The surface this binder covers is mostly helical, a stretch of nonpolar side chains mixed with charged and polar ones. It belongs to a tetracyclin repressor-like C-terminal domain-containing protein from Mycobacterium paraense, and the binder is a 70-residue minibinder with two helices joined by a loop.

Target sequence: MARLNAQLDVGLTRNLARRITADRARIRADMVTALLLGIGVQRVLLQKKPLAGARDDDIAEVFLEAFEAITKLPQGD

Starting binder: SKEEKEEKEKEKKQLREIVLDLYPALMDLGADIKKNGDDDIVNKVILKILKDVRRLMIAVLRKVRRRIRR

In silico complex, binder last:
């Protein structure tokens, strides 16, 4: 478990944090990482509705809204 | 206005670049877990999750072109 945490940190969180210019960039990046993993857990491991049955396009749309809010990137409508 | 159009193009480029960086990072993470892990059930589950996340990132890339709509 400790190795997996280090791999996630180096592979995802730090990569994303490098691109975030807002305050608390590492926390914001970690929350994005957690969101991605949570989506995968519900879809793959738990097969929990509505995520498990939802179309990739619908999930991607909602994810982008959350992603922009978490990273404070400007939102397009 | 010209400045609003340029700002929207910058947002689109910024989003696209971030997603483009994340996709290879997800590939490298999967390769590292596979290389360092035995047939551990936890590692197998994580690899399946990462495959699903990578597929989602492809859908996200397709959406980025449309994010700059009024």
């Amino acid at each position: 478990m400790a190795r997996l945490n280090a791999q996630l940190d180096v592979g995802l969180t730090r990569n994303l944090a490098r691109r975030i210019t807002a305050d608390r960039a590492r926390i914001r990046a970690d929350m994005v990482t957690a969101l991605l993993l949570g989506i995968g857990v519900q879809r793959v491991l738990l097969q929990k509705k509505p995520l498990a049955g939802a179309r990739d396009d619908d999930i991607a749309e909602v994810f982008l809204e959350a992603f922009e809010a978490i990273t404070k990137l400007p939102q397009g409508d | 206005s010209k400045e609003e159009k340029e700002e929207k193009e910058k947002e689109k480029k910024q989003l696209r670049e971030i997603v483009l960086d994340l996709y290879p990072a997800l590939m490298d993470l999967g390769a590292d877990i596979k290389k360092n892990g035995d047939d551990d059930i936890v590692n197998k589950v994580i690899l399946k999750i990462l495959k699903d996340v990578r597929r989602l990132m492809i859908a996200v890339l397709r959406k980025v072109r449309r994010r700059i709509r009024r």

Every verdict on binding here comes from assessing the interface in a predicted structure, so neither structures nor outcomes are measured. Each round makes swaps in the template, the best design so far. Swapped residues are always the binder's.

What follows from L26A/K63R/R67Q, when L26 rests on target L12, K63 lies against target D57, A60 and E61, and R67 forms salt bridges with target E61 and E68? The swaps are predicted to impair binding. No reliable pose emerges. Shrinking the leucine and removing a charge could each cost contact, but their effects cannot be separated.

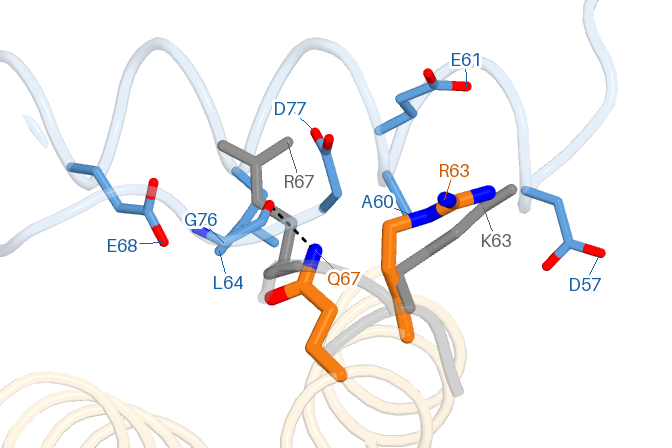
K63R and R67Q near target D57, E61 and E68, with old side chains gray, new ones orange and target residues blue. Each close-up shows one of several predicted models, with close polar atoms joined by dashes; the description keeps to bonds found in a majority of the models.

Take I33Y/D52W/R55N: I33 grazes target L4 and Q7, while D52 and R55 pair with target R43 and D56 respectively, so how does the design fare? Predicted binding is impaired, and the binder's placement becomes uncertain. Losing the salt bridges, or having to accommodate aromatic rings, may be responsible.

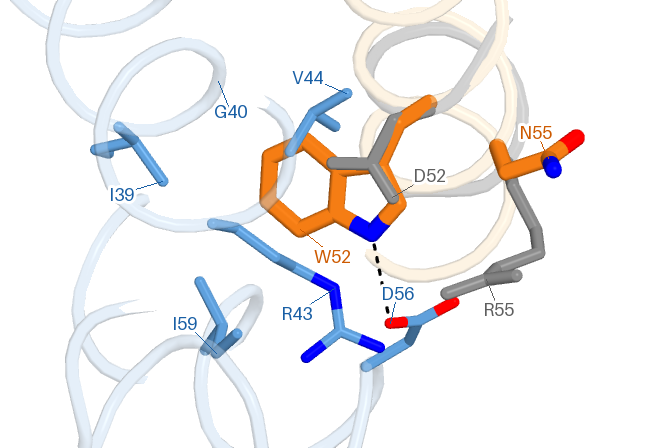
D52W and R55N beside target R43, V44 and D56.

How does L15I/R62E compare, with L15 against target F67 and E68 and R62 paired with target D57? Predicted binding is about unchanged, and the template stays. I15 meets target E68 and L73. E62 has no lasting partner, but binder K63 now bridges to D57, perhaps making up the loss.

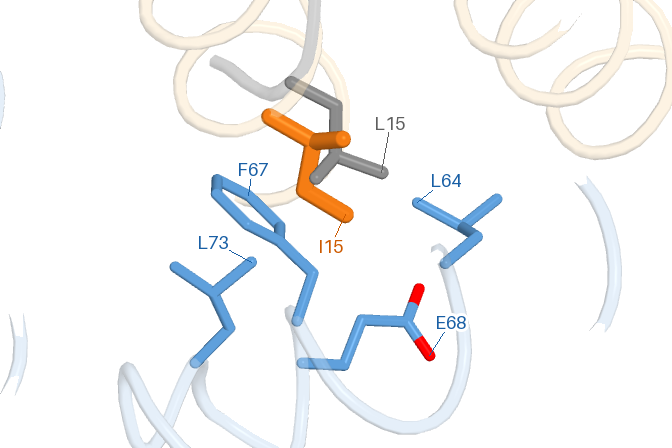
L15I among target L64, F67, E68 and L73.

A25 only brushes target G11, L12 and N15, and D38 sits in the loop without a steady partner, so what does A25D/D38P do? It leaves predicted binding much as it was and is not kept. D25 hydrogen-bonds to target N15 and binder N36 to target Q7, while P38 makes no regular contact. The added bonds bring no evident net gain.

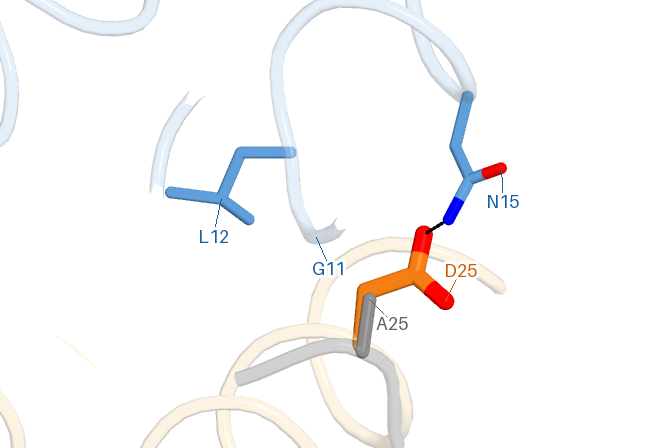
A25D next to target G11, L12 and N15.

What of I18L/D32E/K63E, where I18 leans on target R19 and F67, D32 hydrogen-bonds to target Q7, and K63 meets target D57, A60 and E61? No real change in binding is predicted, so the template stands. L18 adds target L73, E32 rests on Q7 without the hydrogen bond, and E63 touches target L64 and the like-charged E61. Small gains and losses may cancel.

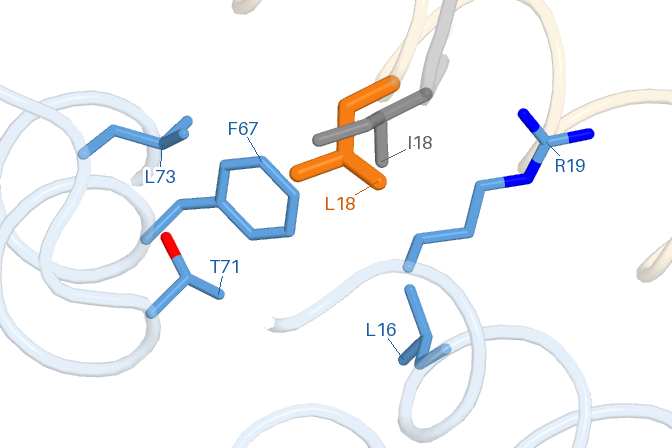
I18L near target R19, F67 and L73.

With L26 on target L12 and I49 covering target G40, V41 and V44, what comes of L26F/I49A? The pair is predicted to impair binding and yields no trustworthy pose. Glycine leaves a hollow on a helix that isoleucine can fill and alanine probably cannot, though the larger ring at 26 could also be at fault.

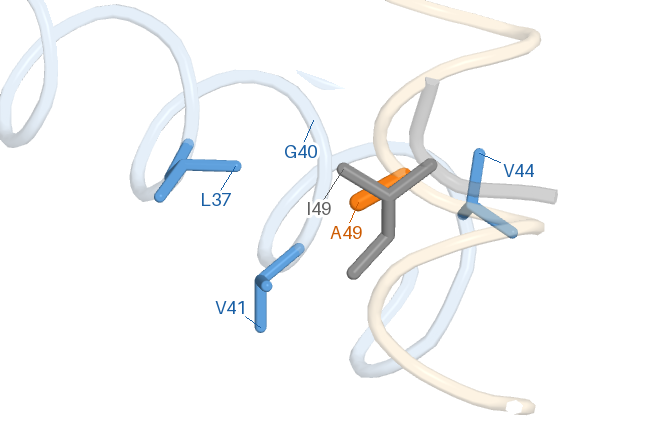
I49A opposite target L37, G40, V41 and V44.

How does L29K/R69K turn out, given that L29 lies on target Q7 and L12 and R69 has no regular partner? Binding is predicted to be impaired, with no dependable pose. R69K is a mild change away from the contacts, so the likelier cause is a charge placed against the greasy L12.

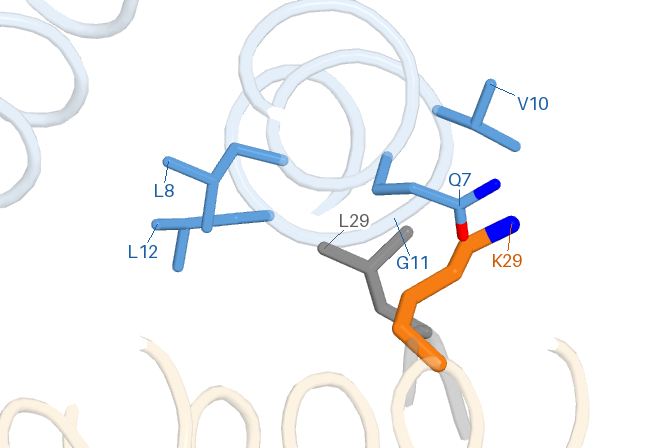
L29K beside target Q7, L8 and L12.

L15 touches target F67 and E68, and L56 nestles among target I39, I59 and A60, so what is expected of L15H/L56E? It is predicted to impair binding severely. The model cannot place the binder with confidence. Burying a carboxylate among hydrocarbon side chains is usually costly, which points to L56E, although histidine may contribute.

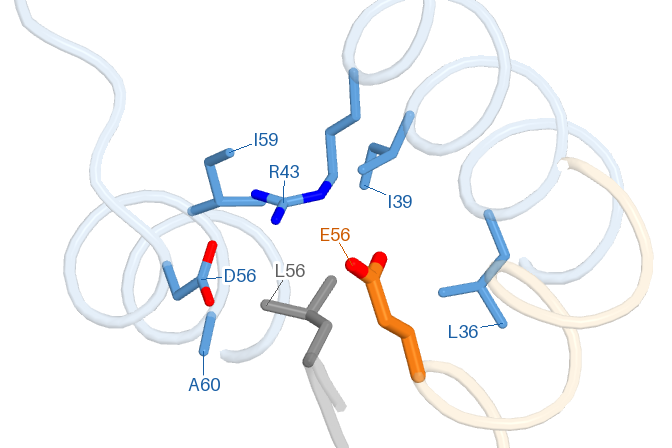
L56E among target I39, I59 and A60.

What about I49W/L56F, which puts aromatic rings where I49 covers target G40, V41 and V44 and L56 meets target I39, I59 and A60? Impaired binding is the prediction, again without a settled pose. Both replacements are hydrophobic, so shape is the likely problem: at least one site may lack room for a ring.

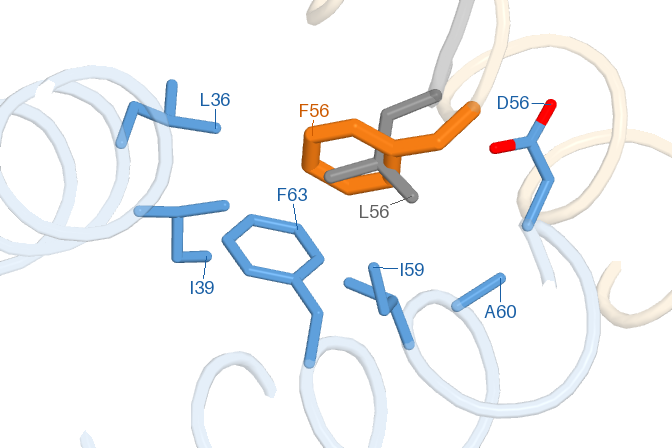
L56F near target L36, I39, I59 and F63.

What happens with A25D/K63E, replacing the alanine that skims target G11, L12 and N15 and the lysine beside target D57, A60 and E61? This round is predicted to improve binding and supplies the new template. D25 rests against N15, E63 touches E61 and target L64, and binder I18 reaches target L73, while binder I49 loses target V44. Closer packing may help, but the contacts explain little: E63 faces a like charge, and each swap appeared earlier in a neutral round.

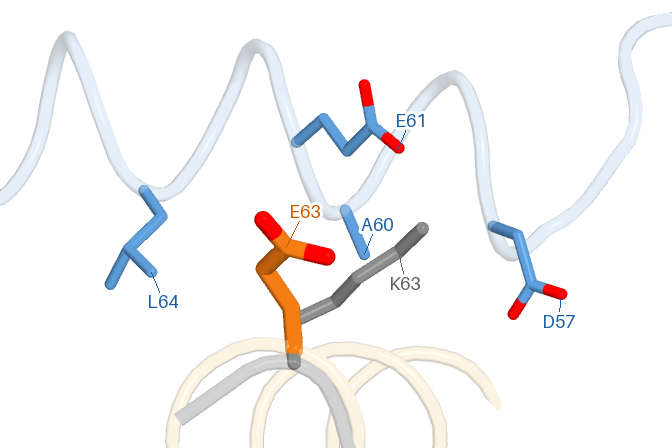
K63E beside target D57, A60, E61 and L64.

Where does L26W/A59K/R66Y lead, when L26 contacts target L12, A59 contacts target D56, and R66 has no steady partner? The swaps are predicted to impair binding sharply, leaving no credible pose. Tryptophan may be too bulky, or lysine too long for a close approach despite the nearby acid. Every replacement of L26 so far has come in a losing round, though never alone.

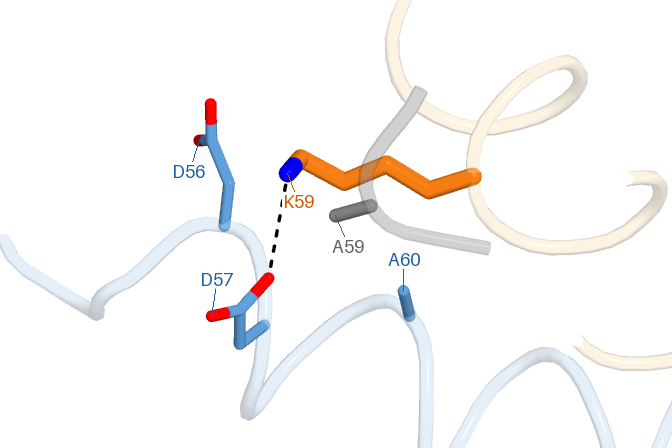
A59K facing target D56, D57 and A60.

In the template, L15 meets target L64, F67 and L73, D32 hydrogen-bonds to target Q7, and V60 sits on target A60, F63 and L64, so how does L15Q/D32E/V60A do? Predicted binding is impaired. Q15 touches only target E68, E32 retains just a backbone hydrogen bond to Q7, and the alanine keeps only L64. Binder L56 also slips off target I39 and A60. Since D32E appeared in a neutral round, lost nonpolar packing is the likelier cause.

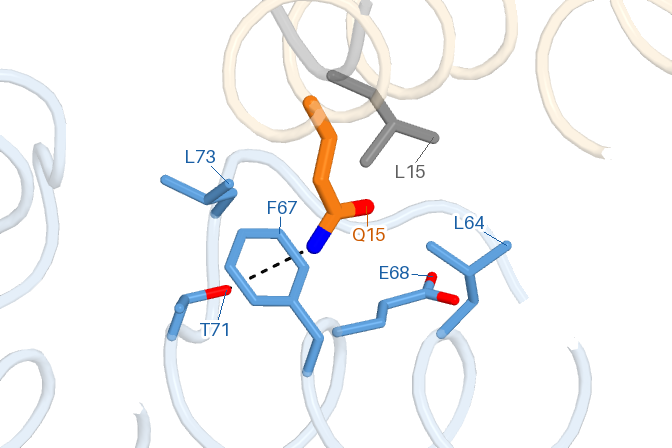
L15Q near target L64, F67, E68 and L73.

What is the effect of D52K/E63R, reversing the charges of D52, which pairs with target R43, and E63, which lies by target E61 and L64? It is predicted to impair binding. K52 keeps its contact with target V44 but loses the salt bridge, and R63 touches target A60 and E61 without forming one. The broken pair with R43 plausibly matters, and a new bridge from binder D38 to target R3 does not offset the damage.

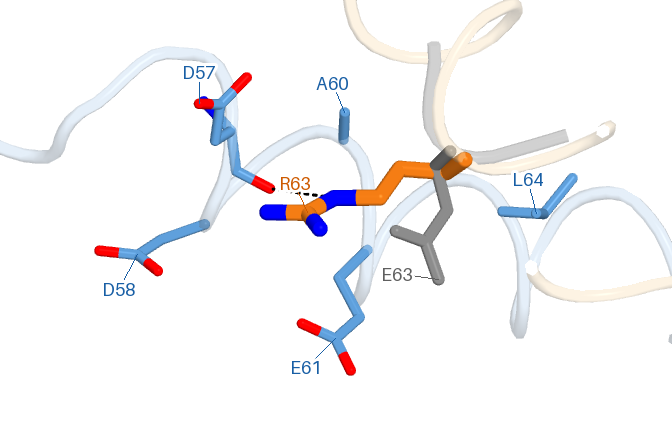
E63R near target D57, A60, E61 and L64.

E7 and E17 have no steady partners in the template, and L15 lies on target L64, F67 and L73, so what does E7K/L15T/E17K bring? Improved binding is predicted, and this becomes the template. T15 keeps F67 and hydrogen-bonds to target K72, while binder N36 gains a hydrogen bond to target Q7. Threonine's methyl and hydroxyl may suit this partly polar spot. The lysines make no lasting contact but could act through overall charge, so the credit cannot be assigned.

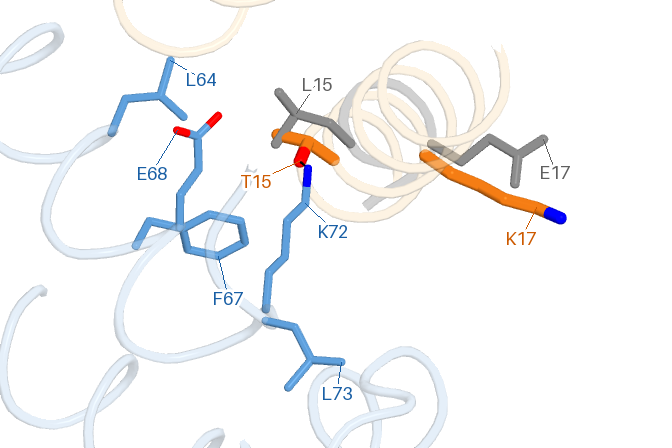
L15T and E17K, with target F67, E68, K72 and L73.

How does N36E/R55H fare, with N36 hydrogen-bonded to target R3 and Q7, and R55 paired with target D56 but close to target R43? The prediction is heavily impaired binding. E36 forms a salt bridge with R3, but H55 hardly reaches D56, and binder L29 and D32 lose their hold on Q7. The new bridge apparently cannot repay the lost pairing and the disturbance around Q7.

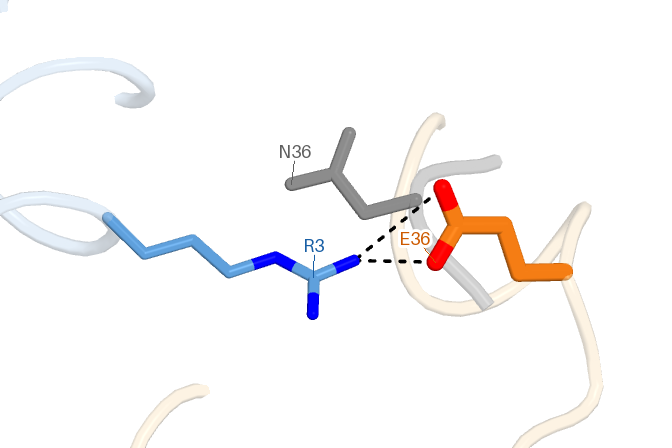
N36E beside target R3, with the old binder laid onto the new pose.

What does K12L/Q14A change, given that K12 only grazes target K72 and Q14 only grazes target R19 and T21? The pair is predicted to improve binding and is carried forward. A14 settles on target L73, while L12 makes just glancing contact with target L64 and E68. Binder K8 gains a salt bridge to E68, and binder L22 reaches target L12. Trimming long polar side chains may let the first helix sit more snugly, and both replacements favor helix formation.

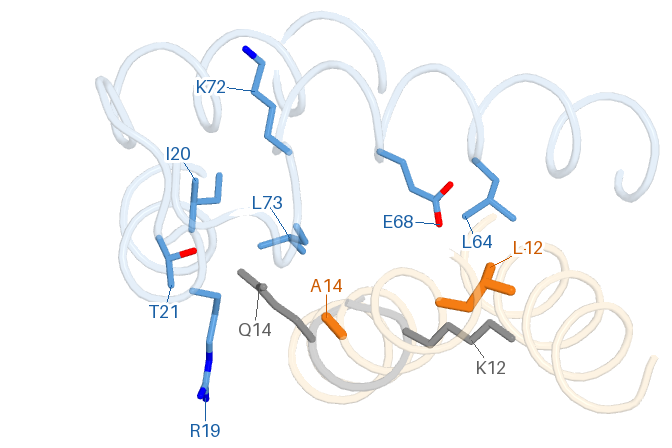
Q14A and K12L near target R19, T21, K72 and L73.

With I49 spanning target L37, G40, V41 and V44, and V53 on target L36, what results from I49V/V53I? Predicted binding holds level, and the template is retained. V49 gives up V44 while I53 adds L37. Moving a methyl group between neighboring helical turns seems to preserve the overall fit.

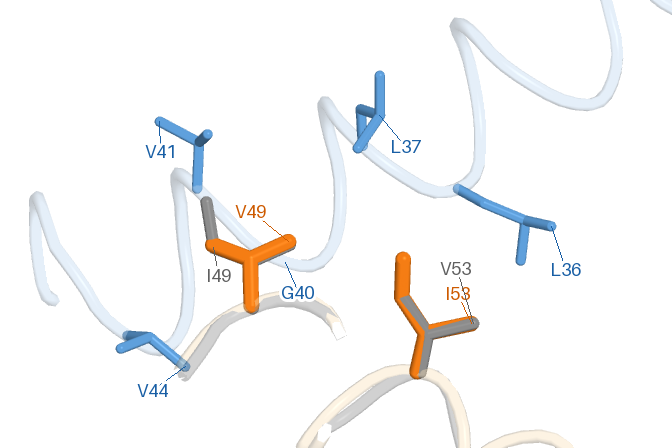
I49V and V53I against target L36, L37, G40, V41 and V44.

How does I18L/N36E come out, where I18 touches target R19, F67 and L73, and N36 touches target R3 and hydrogen-bonds to target Q7? It is predicted to impair binding. L18 keeps the same partners, and E36 bridges to R3 while still bonding to Q7, but binder K7 and E11 lose target Q75. The local contacts do not explain the drop. N36E is the stronger suspect, since both rounds containing it lost, whereas I18L also appeared in a neutral one.

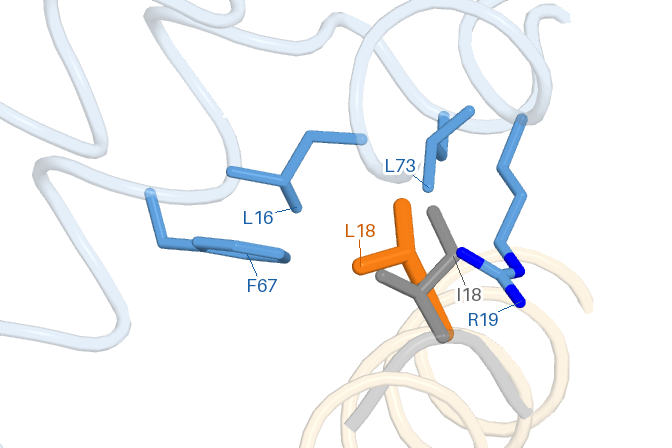
I18L among target L16, R19, F67 and L73.

The best design overall carries E7K/K12L/Q14A/L15T/E17K/A25D/K63E. It has a confidently modelled interface and is predicted to bind far better than the starting binder.

Final binder: SKEEKEKKEKELKATRKIVLDLYPDLMDLGADIKKNGDDDIVNKVILKILKDVRRLMIAVLREVRRRIRR

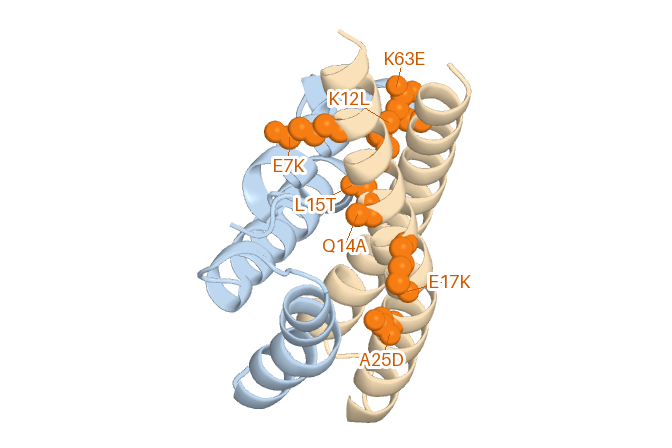
The final complex, with the target pale blue, the binder pale orange and side chains that differ from the start as orange spheres.

Because the swaps came in groups, what this target wants has to be inferred. The predictions favor medium-sized aliphatic side chains through the middle of the interface: binder L26 and L29 by target L12 and L8, isoleucine or valine at 49 over target G40, L56 between target I39 and I59, and V60 on target F63. Binder I18 and a small A14 cover target F67 and L73, with threonine at 15 offering both packing and a hydrogen bond.

Around that core, the predictions favor binder D52 opposite target R43, R55 opposite target D56, D25 at target N15, and D32 and N36 at target Q7. Glutamate at 63 belongs to the best design despite the neighboring acid. They argue against aromatic rings, alanine or charges at binder 26, 29, 49, 56 and 60 wherever these were tried, against giving up the salt bridges at 52 and 55, and against glutamate at 36, even though it gains a salt bridge.